Researcher: The target is chorismate mutase from Methylobacterium, possibly just one domain of it: MSQIIVPQQPQDPVAGLVGAQIDALLAELHRKRAELTEQRTGLDRRGPTGDARIDRLNVELGVQISDGLATINQLIEQVETFAIDMTRDLPAA

The starting binder is a nanobody: QVQLQESGGGLVQPGGSLRLSCAASGSISSIFDVGWYRQPPGKQREWVATITRRGRIIYADSVKGRFAISRDNAKNTVYLQMNDLKPEDTAVYYCNAFLGDEDSWGQGTQVTVSS

This is the structural model for those sequences.
Amino acid sequence: MSQIIVPQQPQDPVAGLVGAQIDALLAELHRKRAELTEQRTGLDRRGPTGDARIDRLNVELGVQISDGLATINQLIEQVETFAIDMTRDLPAA
Amino acid sequence: QVQLQESGGGLVQPGGSLRLSCAASGSISSIFDVGWYRQPPGKQREWVATITRRGRIIYADSVKGRFAISRDNAKNTVYLQMNDLKPEDTAVYYCNAFLGDEDSWGQGTQVTVSS
Repeated sequence: MSQIIVPQQPQDPVAGLVGAQIDALLAELHRKRAELTEQRTGLDRRGPTGDARIDRLNVELGVQISDGLATINQLIEQVETFAIDMTRDLPAA
Repeated sequence: QVQLQESGGGLVQPGGSLRLSCAASGSISSIFDVGWYRQPPGKQREWVATITRRGRIIYADSVKGRFAISRDNAKNTVYLQMNDLKPEDTAVYYCNAFLGDEDSWGQGTQVTVSS
């Protein structure tokens, strides 16, 4: 019924510690992505103000938030790939 | 554009359980990260749990061990099983499907944990 991704059998205490560090990093990255997503939502709610200078700054801010999201997404992918590779390389018990 | 609909919220006593559903209008399993978020009264929306498009599951510390996220690809639905509910879990719960710099939100479902 419920799905839990925590490794079922950490055979090596060092490997289990590395797995916990990977999970903590992913949780931090997902929390940061949620923060950026919420900032984008707040910016979108502002909408056009009618002042061209303010509206240009808001567009620039939106670009910076989108760049941050892209970076976070790339980091998440890199960490997940590392986690998959590390699991594949673990000695069989 | 994927559209999401949450369901399963309600009023429950502390220590109780609820199962939330996030039904999607299109395939979400290999394309989107799907996350659950919550907005407690008077607070900012906060992240709860994510199931990635690769199937990895990540939880916020505050719910780890009590909540479980899962996905049924045949039904295009993501679930959040909430056990051992506490008054601080009271919030509107949202699901979000994330793809790159685009995302979709559901309308939200109210969960109230009250003695």

Where do they meet?

Modeller: On a helical surface. Binder W47, T50 and I58 cover a patch formed by target L26, A27, H30 and R31, while binder F98 rests against target R33 and N73. Salt bridges reach target D23, R33, E38, R40 and E77. Numbering runs sequentially along each chain, without an antibody scheme. Every structure and binding outcome here is computed rather than measured.

Researcher: With the start as our reference, what about R to Q at position 56 and I to R at position 58? In CDR2, R56 pairs with target D23 and touches L26 and E80, while I58 covers target L26 and A27.

Modeller: Predicted affinity is far lower, and no reliable pose emerges. Removing a salt bridge while putting charge on a nonpolar patch may explain it.

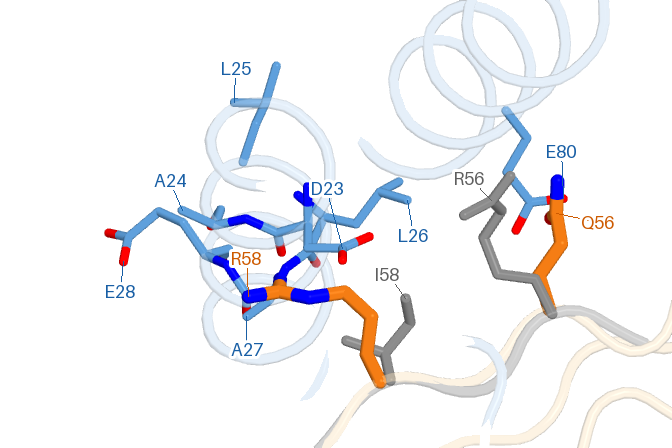
R to Q at position 56 and I to R at position 58, overlaid on the reference pose near target D23, L26 and A27, with old side chains gray, new ones orange and target residues blue. The close-ups each come from a single predicted structure, whose polar contacts are dashed; the discussion ignores those that don't recur across predictions.

Researcher: Take D to T at position 33, G to A at position 55 and G to R at position 100. Binder D33 pairs with target R33, G55 has no steady partner, and G100 makes a backbone hydrogen bond to target N73.

Modeller: Predicted affinity is higher, making this the reference. T33 grazes target H30, A55 grazes target E80, and R100 keeps the backbone bond. The pose shifts, and binder Y37 and N96 hydrogen-bond to target R33, perhaps offsetting lost salt bridges. No single replacement can take the credit.

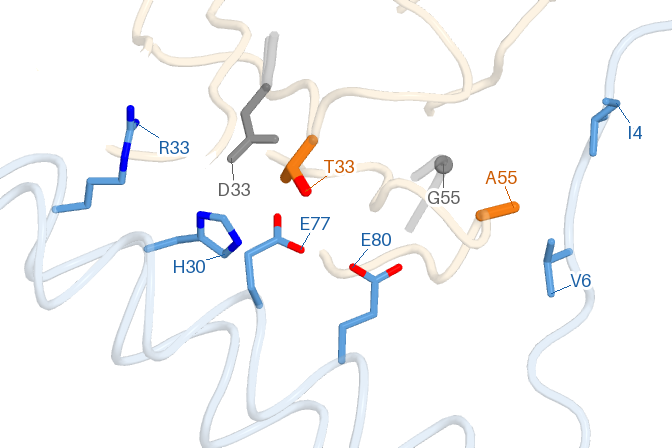
D to T at position 33 and G to A at position 55, near target H30, R33 and E80.

Researcher: Binder R53 pairs with target E77, and N96 has that bond to target R33. What follows from R to L at position 53 and N to I at position 96?

Modeller: Lower predicted affinity, in a different pose. L53 finds no steady partner and I96 only brushes target A34, probably because nonpolar side chains cannot replace those polar links.

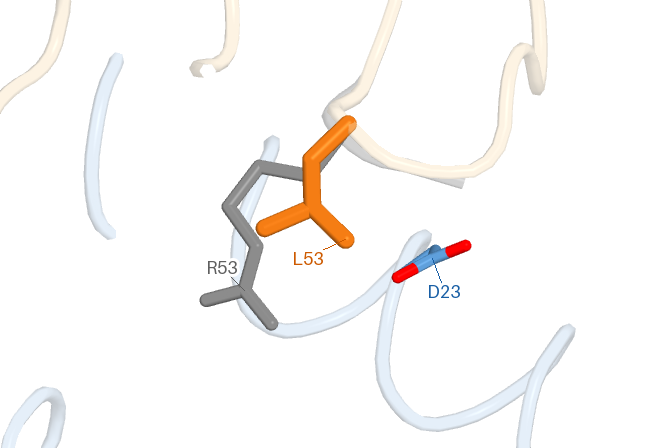
R to L at position 53 near target D23, with the old binder overlaid on the new pose.

Researcher: And T to Y at position 52 with I to V at position 57? T52 hydrogen-bonds to target E80, while I57 has no lasting contact.

Modeller: Predicted affinity is about the same, so the reference stays. Y52 reaches target L26, I76 and E80 and bonds to H30, and V57 meets target P7. Losses elsewhere, including the bridge from binder R53 to target E77, may cancel the gains.

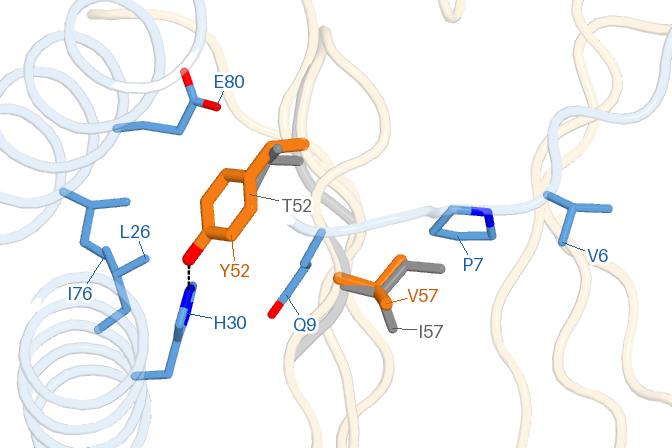
T to Y at position 52 and I to V at position 57, near target P7, H30 and E80.

Researcher: Consider R to Y at position 56 and R to S at position 100. These arginines engage target D23 and N73, respectively.

Modeller: This candidate has lower predicted affinity. Y56 hydrogen-bonds to target D23 and touches L26, and S100 retains the backbone bond. The cost may lie in the missing salt bridge, or in binder F98 losing contact with target H30 and I76.

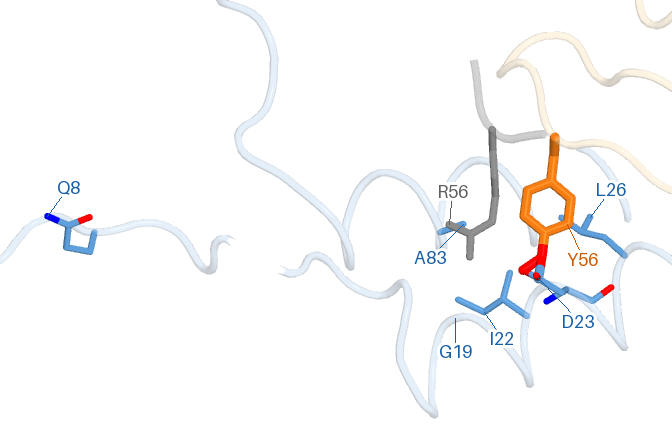
R to Y at position 56, near target D23 and L26.

Researcher: Suppose R to Y at position 56 comes with F to L at position 98 and L to M at position 99. R56 bridges to target D23, F98 nestles among target H30, R33, N73 and I76, and L99 has no steady partner.

Modeller: Predicted affinity is much lower, with no dependable pose. Leucine may fill the aromatic ring's space poorly, though its effect is not isolated.

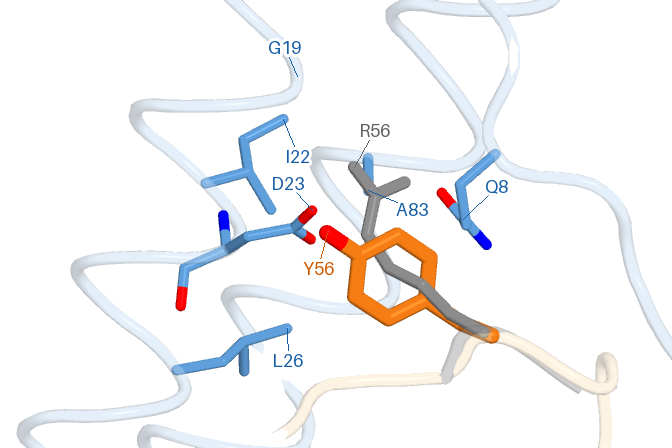
R to Y at position 56, overlaid on the reference pose near target D23 and L26.

Researcher: What about I to Y at position 57 and I to N at position 58? Only I58 has steady contacts, with target L26 and A27.

Modeller: Predicted affinity comes out lower. Y57 lies along target P7, Q8 and Q9, while N58 bonds to target D23 and still touches L26. Those additions apparently fail to repay the loss of a nonpolar side chain at position 58.

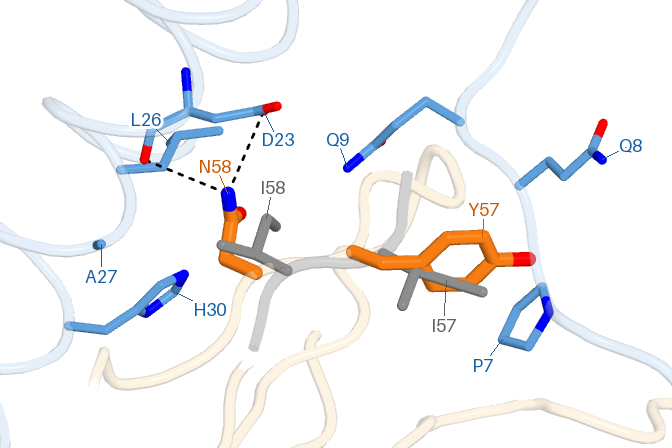
I to Y at position 57 and I to N at position 58, near target Q9, D23 and L26.

Researcher: In CDR3, take F to H at position 98 and D to E at position 103. F98 sits by target H30 and I76, and D103 currently pairs with target R33.

Modeller: The pair gives far lower predicted affinity. There is no trustworthy pose to interpret, but histidine may be too small and polar here.

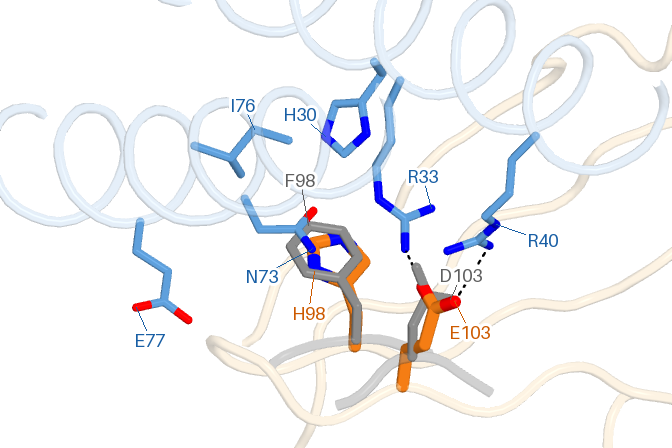
F to H at position 98 and D to E at position 103, near target R33, R40 and I76.

Researcher: How about I to L at position 31 and R to G at position 100? Binder I31 has no steady contact, and R100 has its backbone bond to target N73.

Modeller: Predicted affinity is essentially unchanged, and the reference stands. L31 also lacks a partner, while G100 skims target N73. The arginine side chain seems dispensable in this pose.

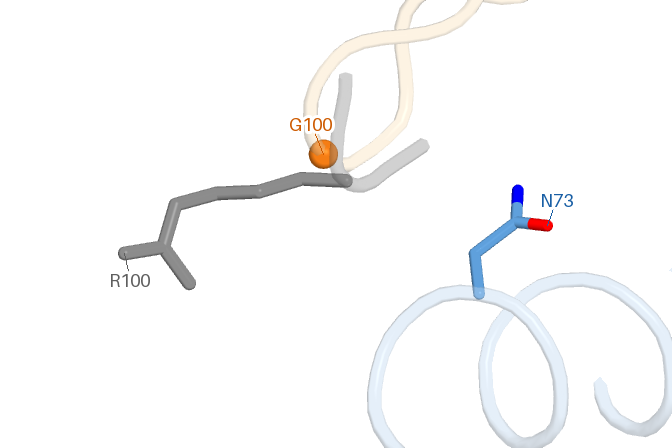
R to G at position 100, beside target N73.

Researcher: And N to Q at position 96 with F to Y at position 98? Both old residues meet target R33, by hydrogen bonding and packing respectively.

Modeller: Predicted affinity is far lower, and the binder has no convincing placement. The longer amide could misplace a hydrogen bond, or the added hydroxyl could fit badly.

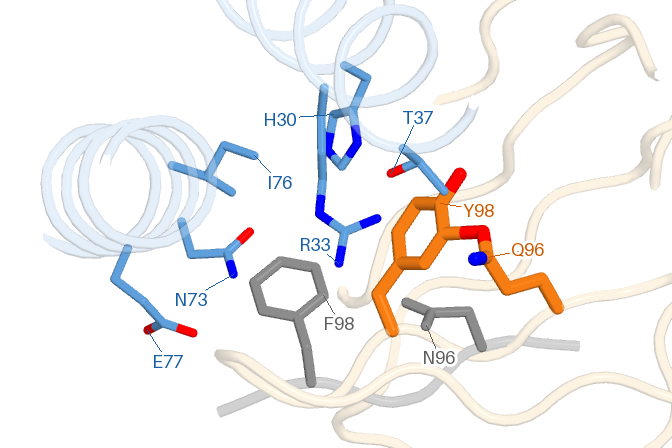
N to Q at position 96 and F to Y at position 98, near target R33 and N73.

Researcher: Binder T33 brushes target H30, and T50 rests against it. What do T to V at position 33 and T to Y at position 50 do?

Modeller: They leave predicted affinity much lower, again without a reliable pose. A bulky tyrosine crowding target H30 is one possible cause.

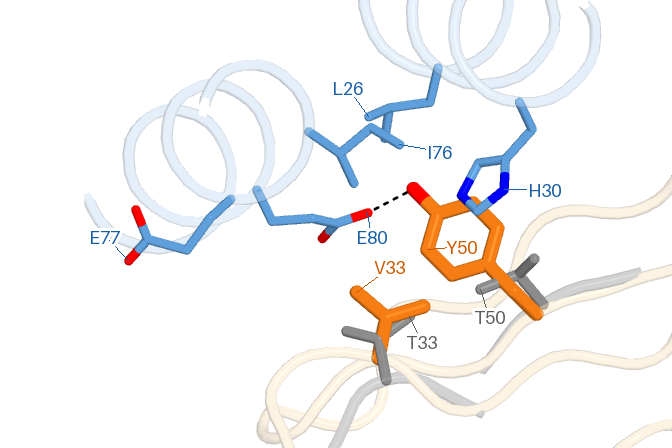
T to V at position 33 and T to Y at position 50, near target L26 and H30.

Researcher: Consider T to S at position 52 and F to W at position 98. T52 bonds to and leans on target E80, and F98 contacts target H30, R33, N73 and I76.

Modeller: Predicted affinity is higher, and both replacements enter the reference. S52 keeps the hydrogen bond, and W98 lies against target R33, N73 and I76. Binder R54 gains salt bridges to target E77 and E80 and a hydrogen bond to T81. The broader ring may suit this surface, or the smaller serine may let CDR2 settle closer.

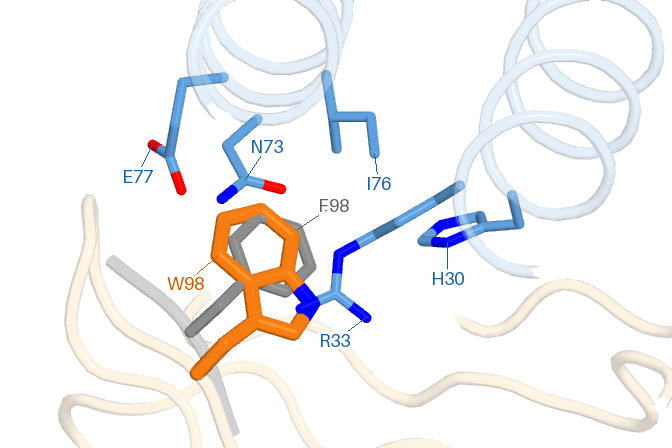
F to W at position 98, near target R33, N73 and I76.

Researcher: What about T to D at position 33, R to A at position 56 and R to G at position 100? T33 now grazes target E77, while the arginines still engage target D23 and N73.

Modeller: Lower predicted affinity results. In a shifted pose, D33 has no steady partner, A56 touches target E80, and G100 keeps the backbone bond. Lost salt bridges from binder positions 54, 56 and 103 plausibly contribute.

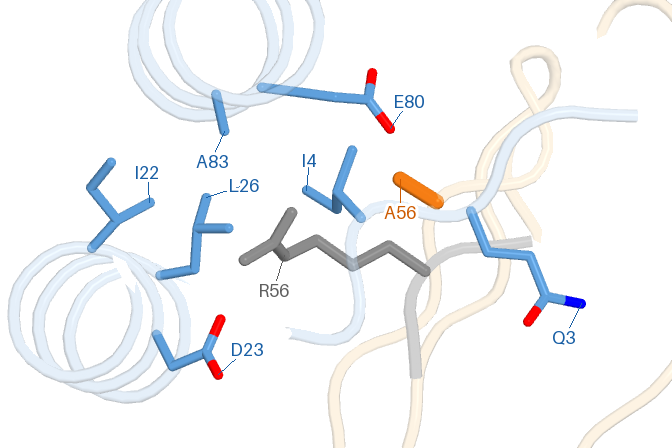
R to A at position 56, near target D23, L26 and E80.

Researcher: Starting from those same contacts with target E77 and D23, what if T to D at position 33 accompanies R to I at position 56?

Modeller: Predicted affinity is far higher, and this becomes the reference. The pose is different: I56 lies against target D23, L26 and A27, while D33 touches target H30 and pairs with R33. The previous candidate also has D33, so that alone seems insufficient. Isoleucine covering the nonpolar patch may favor a pose in which the aspartate finds its partner.

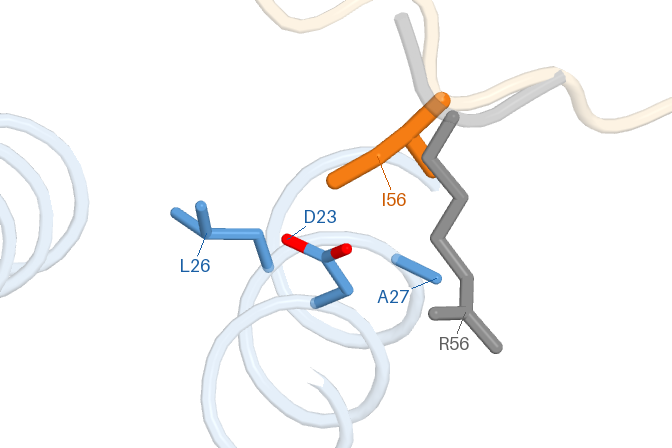
R to I at position 56 near target D23, L26 and A27, with the old binder overlaid on the new pose.

Researcher: Take R to Q at position 54 and Y to T at position 59. R54 forms a salt bridge with target E80, and Y59 brushes target R31.

Modeller: Here predicted affinity is far lower. The pose shifts, Q54 meets target I84, and T59 has no steady contact. Losing the positive charge beside target E80 is a likely contributor.

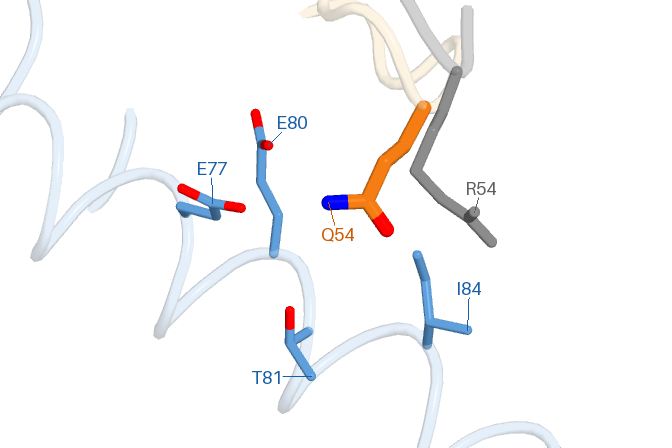
R to Q at position 54 near target E80 and I84, with the old binder overlaid on the new pose.

Researcher: And D to N at position 101 with D to E at position 103? D101 skims target N73, and D103 pairs with target R40.

Modeller: Predicted affinity stays about level, so neither is kept. N101 hydrogen-bonds to target N73, and E103 preserves the salt bridge, suggesting that either acid can serve.

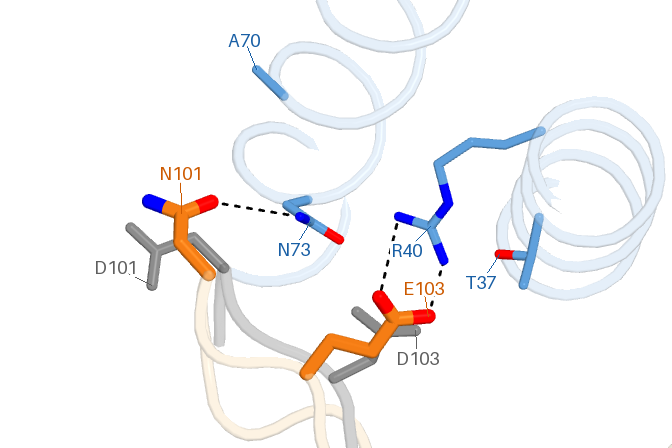
D to N at position 101 and D to E at position 103, near target R40 and N73.

Researcher: What of I to F at position 58 and D to Y at position 103? I58 now covers target H30 and R31, and D103 has that salt bridge.

Modeller: Predicted affinity ends up much lower. The binder shifts, placing F58 on target L26, A27 and H30, and Y103 on target T37 and R40. Packing may be a poor substitute for the charge pair, and the ring at position 58 may disturb the fit.

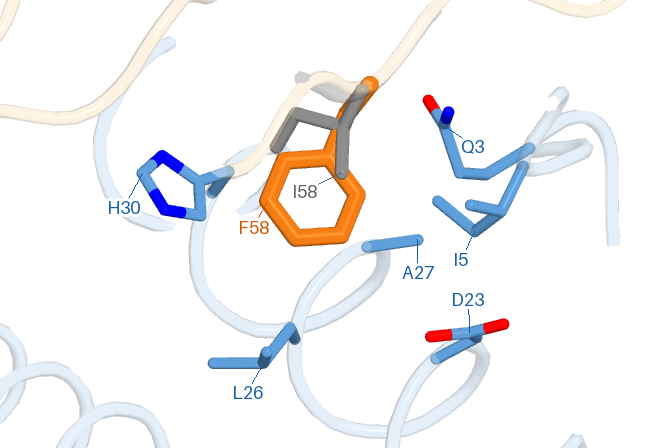
I to F at position 58 near target L26, A27 and H30, with the old binder overlaid on the new pose.

Researcher: Consider I to A at position 56, R to G at position 100 and D to N at position 101. I56 covers target D23, L26 and A27. R100 grazes target R33, N73 and E77, and D101 brushes target N73.

Modeller: Far lower predicted affinity follows. The pose shifts, with A56 at target E80, G100 bonding to target N73, and N101 on target A70. The latter two replacements appear in candidates with little change, so the lost isoleucine is the main suspect.

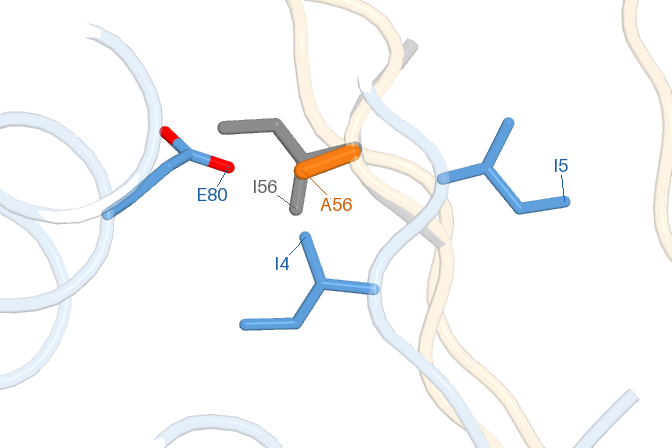
I to A at position 56 near target I4, I5 and E80, with the old binder overlaid on the new pose.

Researcher: How about S to N at position 52 and I to V at position 56? S52 rests on target H30, and I56 on the patch around target L26.

Modeller: Predicted affinity is far lower. N52 bonds to target E80 and V56 moves to target I84 as the pose shifts. Valine may be too short to hold the patch, or asparagine may pull the loop away.

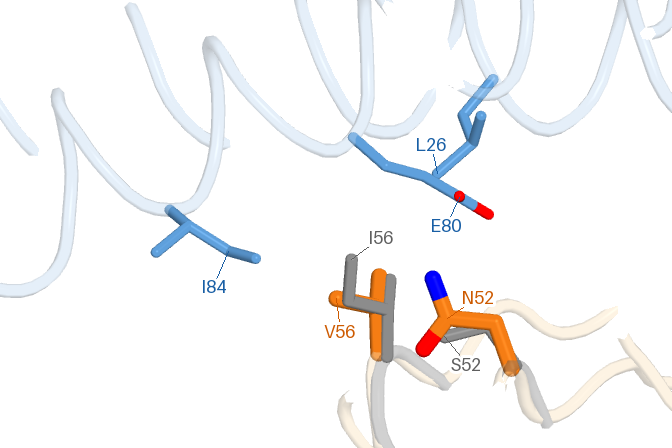
S to N at position 52 and I to V at position 56 near target L26, E80 and I84, with the old binder overlaid on the new pose.

Researcher: Which candidate is best overall?

Modeller: The one carrying S52, A55, I56, W98 and R100, with the original D33 restored. Its interface is confidently modelled, and its predicted affinity is far higher than at the start: QVQLQESGGGLVQPGGSLRLSCAASGSISSIFDVGWYRQPPGKQREWVATISRRAIIIYADSVKGRFAISRDNAKNTVYLQMNDLKPEDTAVYYCNAWLRDEDSWGQGTQVTVSS

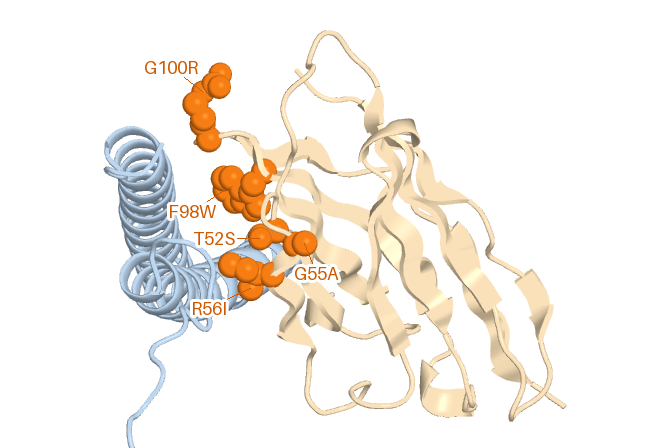
The final complex, with the target pale blue, the binder pale orange and side chains that differ from the start as orange spheres.

Researcher: What does this target want from a binder?

Modeller: The predictions favor nonpolar packing bordered by complementary charges. Binder I56 covers target D23, L26 and A27, I58 covers target H30 and R31, and W98 meets target R33, L69 and N73. A small serine at position 52 fits against target H30. Arginines at positions 53 and 54 face the acidic patch of target E77 and E80, although binder R53 also sits near the like charge of target R33. Acids at positions 33 and 103 pair with target R33 and R40, and the binder's framework Y37, W47 and W105 cover the helix from target A34 to T41.

The predictions disfavor candidates that shorten I56, make position 58 polar or aromatic, put tyrosine at position 50, or place leucine, histidine or tyrosine at position 98. The same holds for removing the charge at position 53, 54 or 103. These replacements all come in combinations, so each individual preference remains an inference.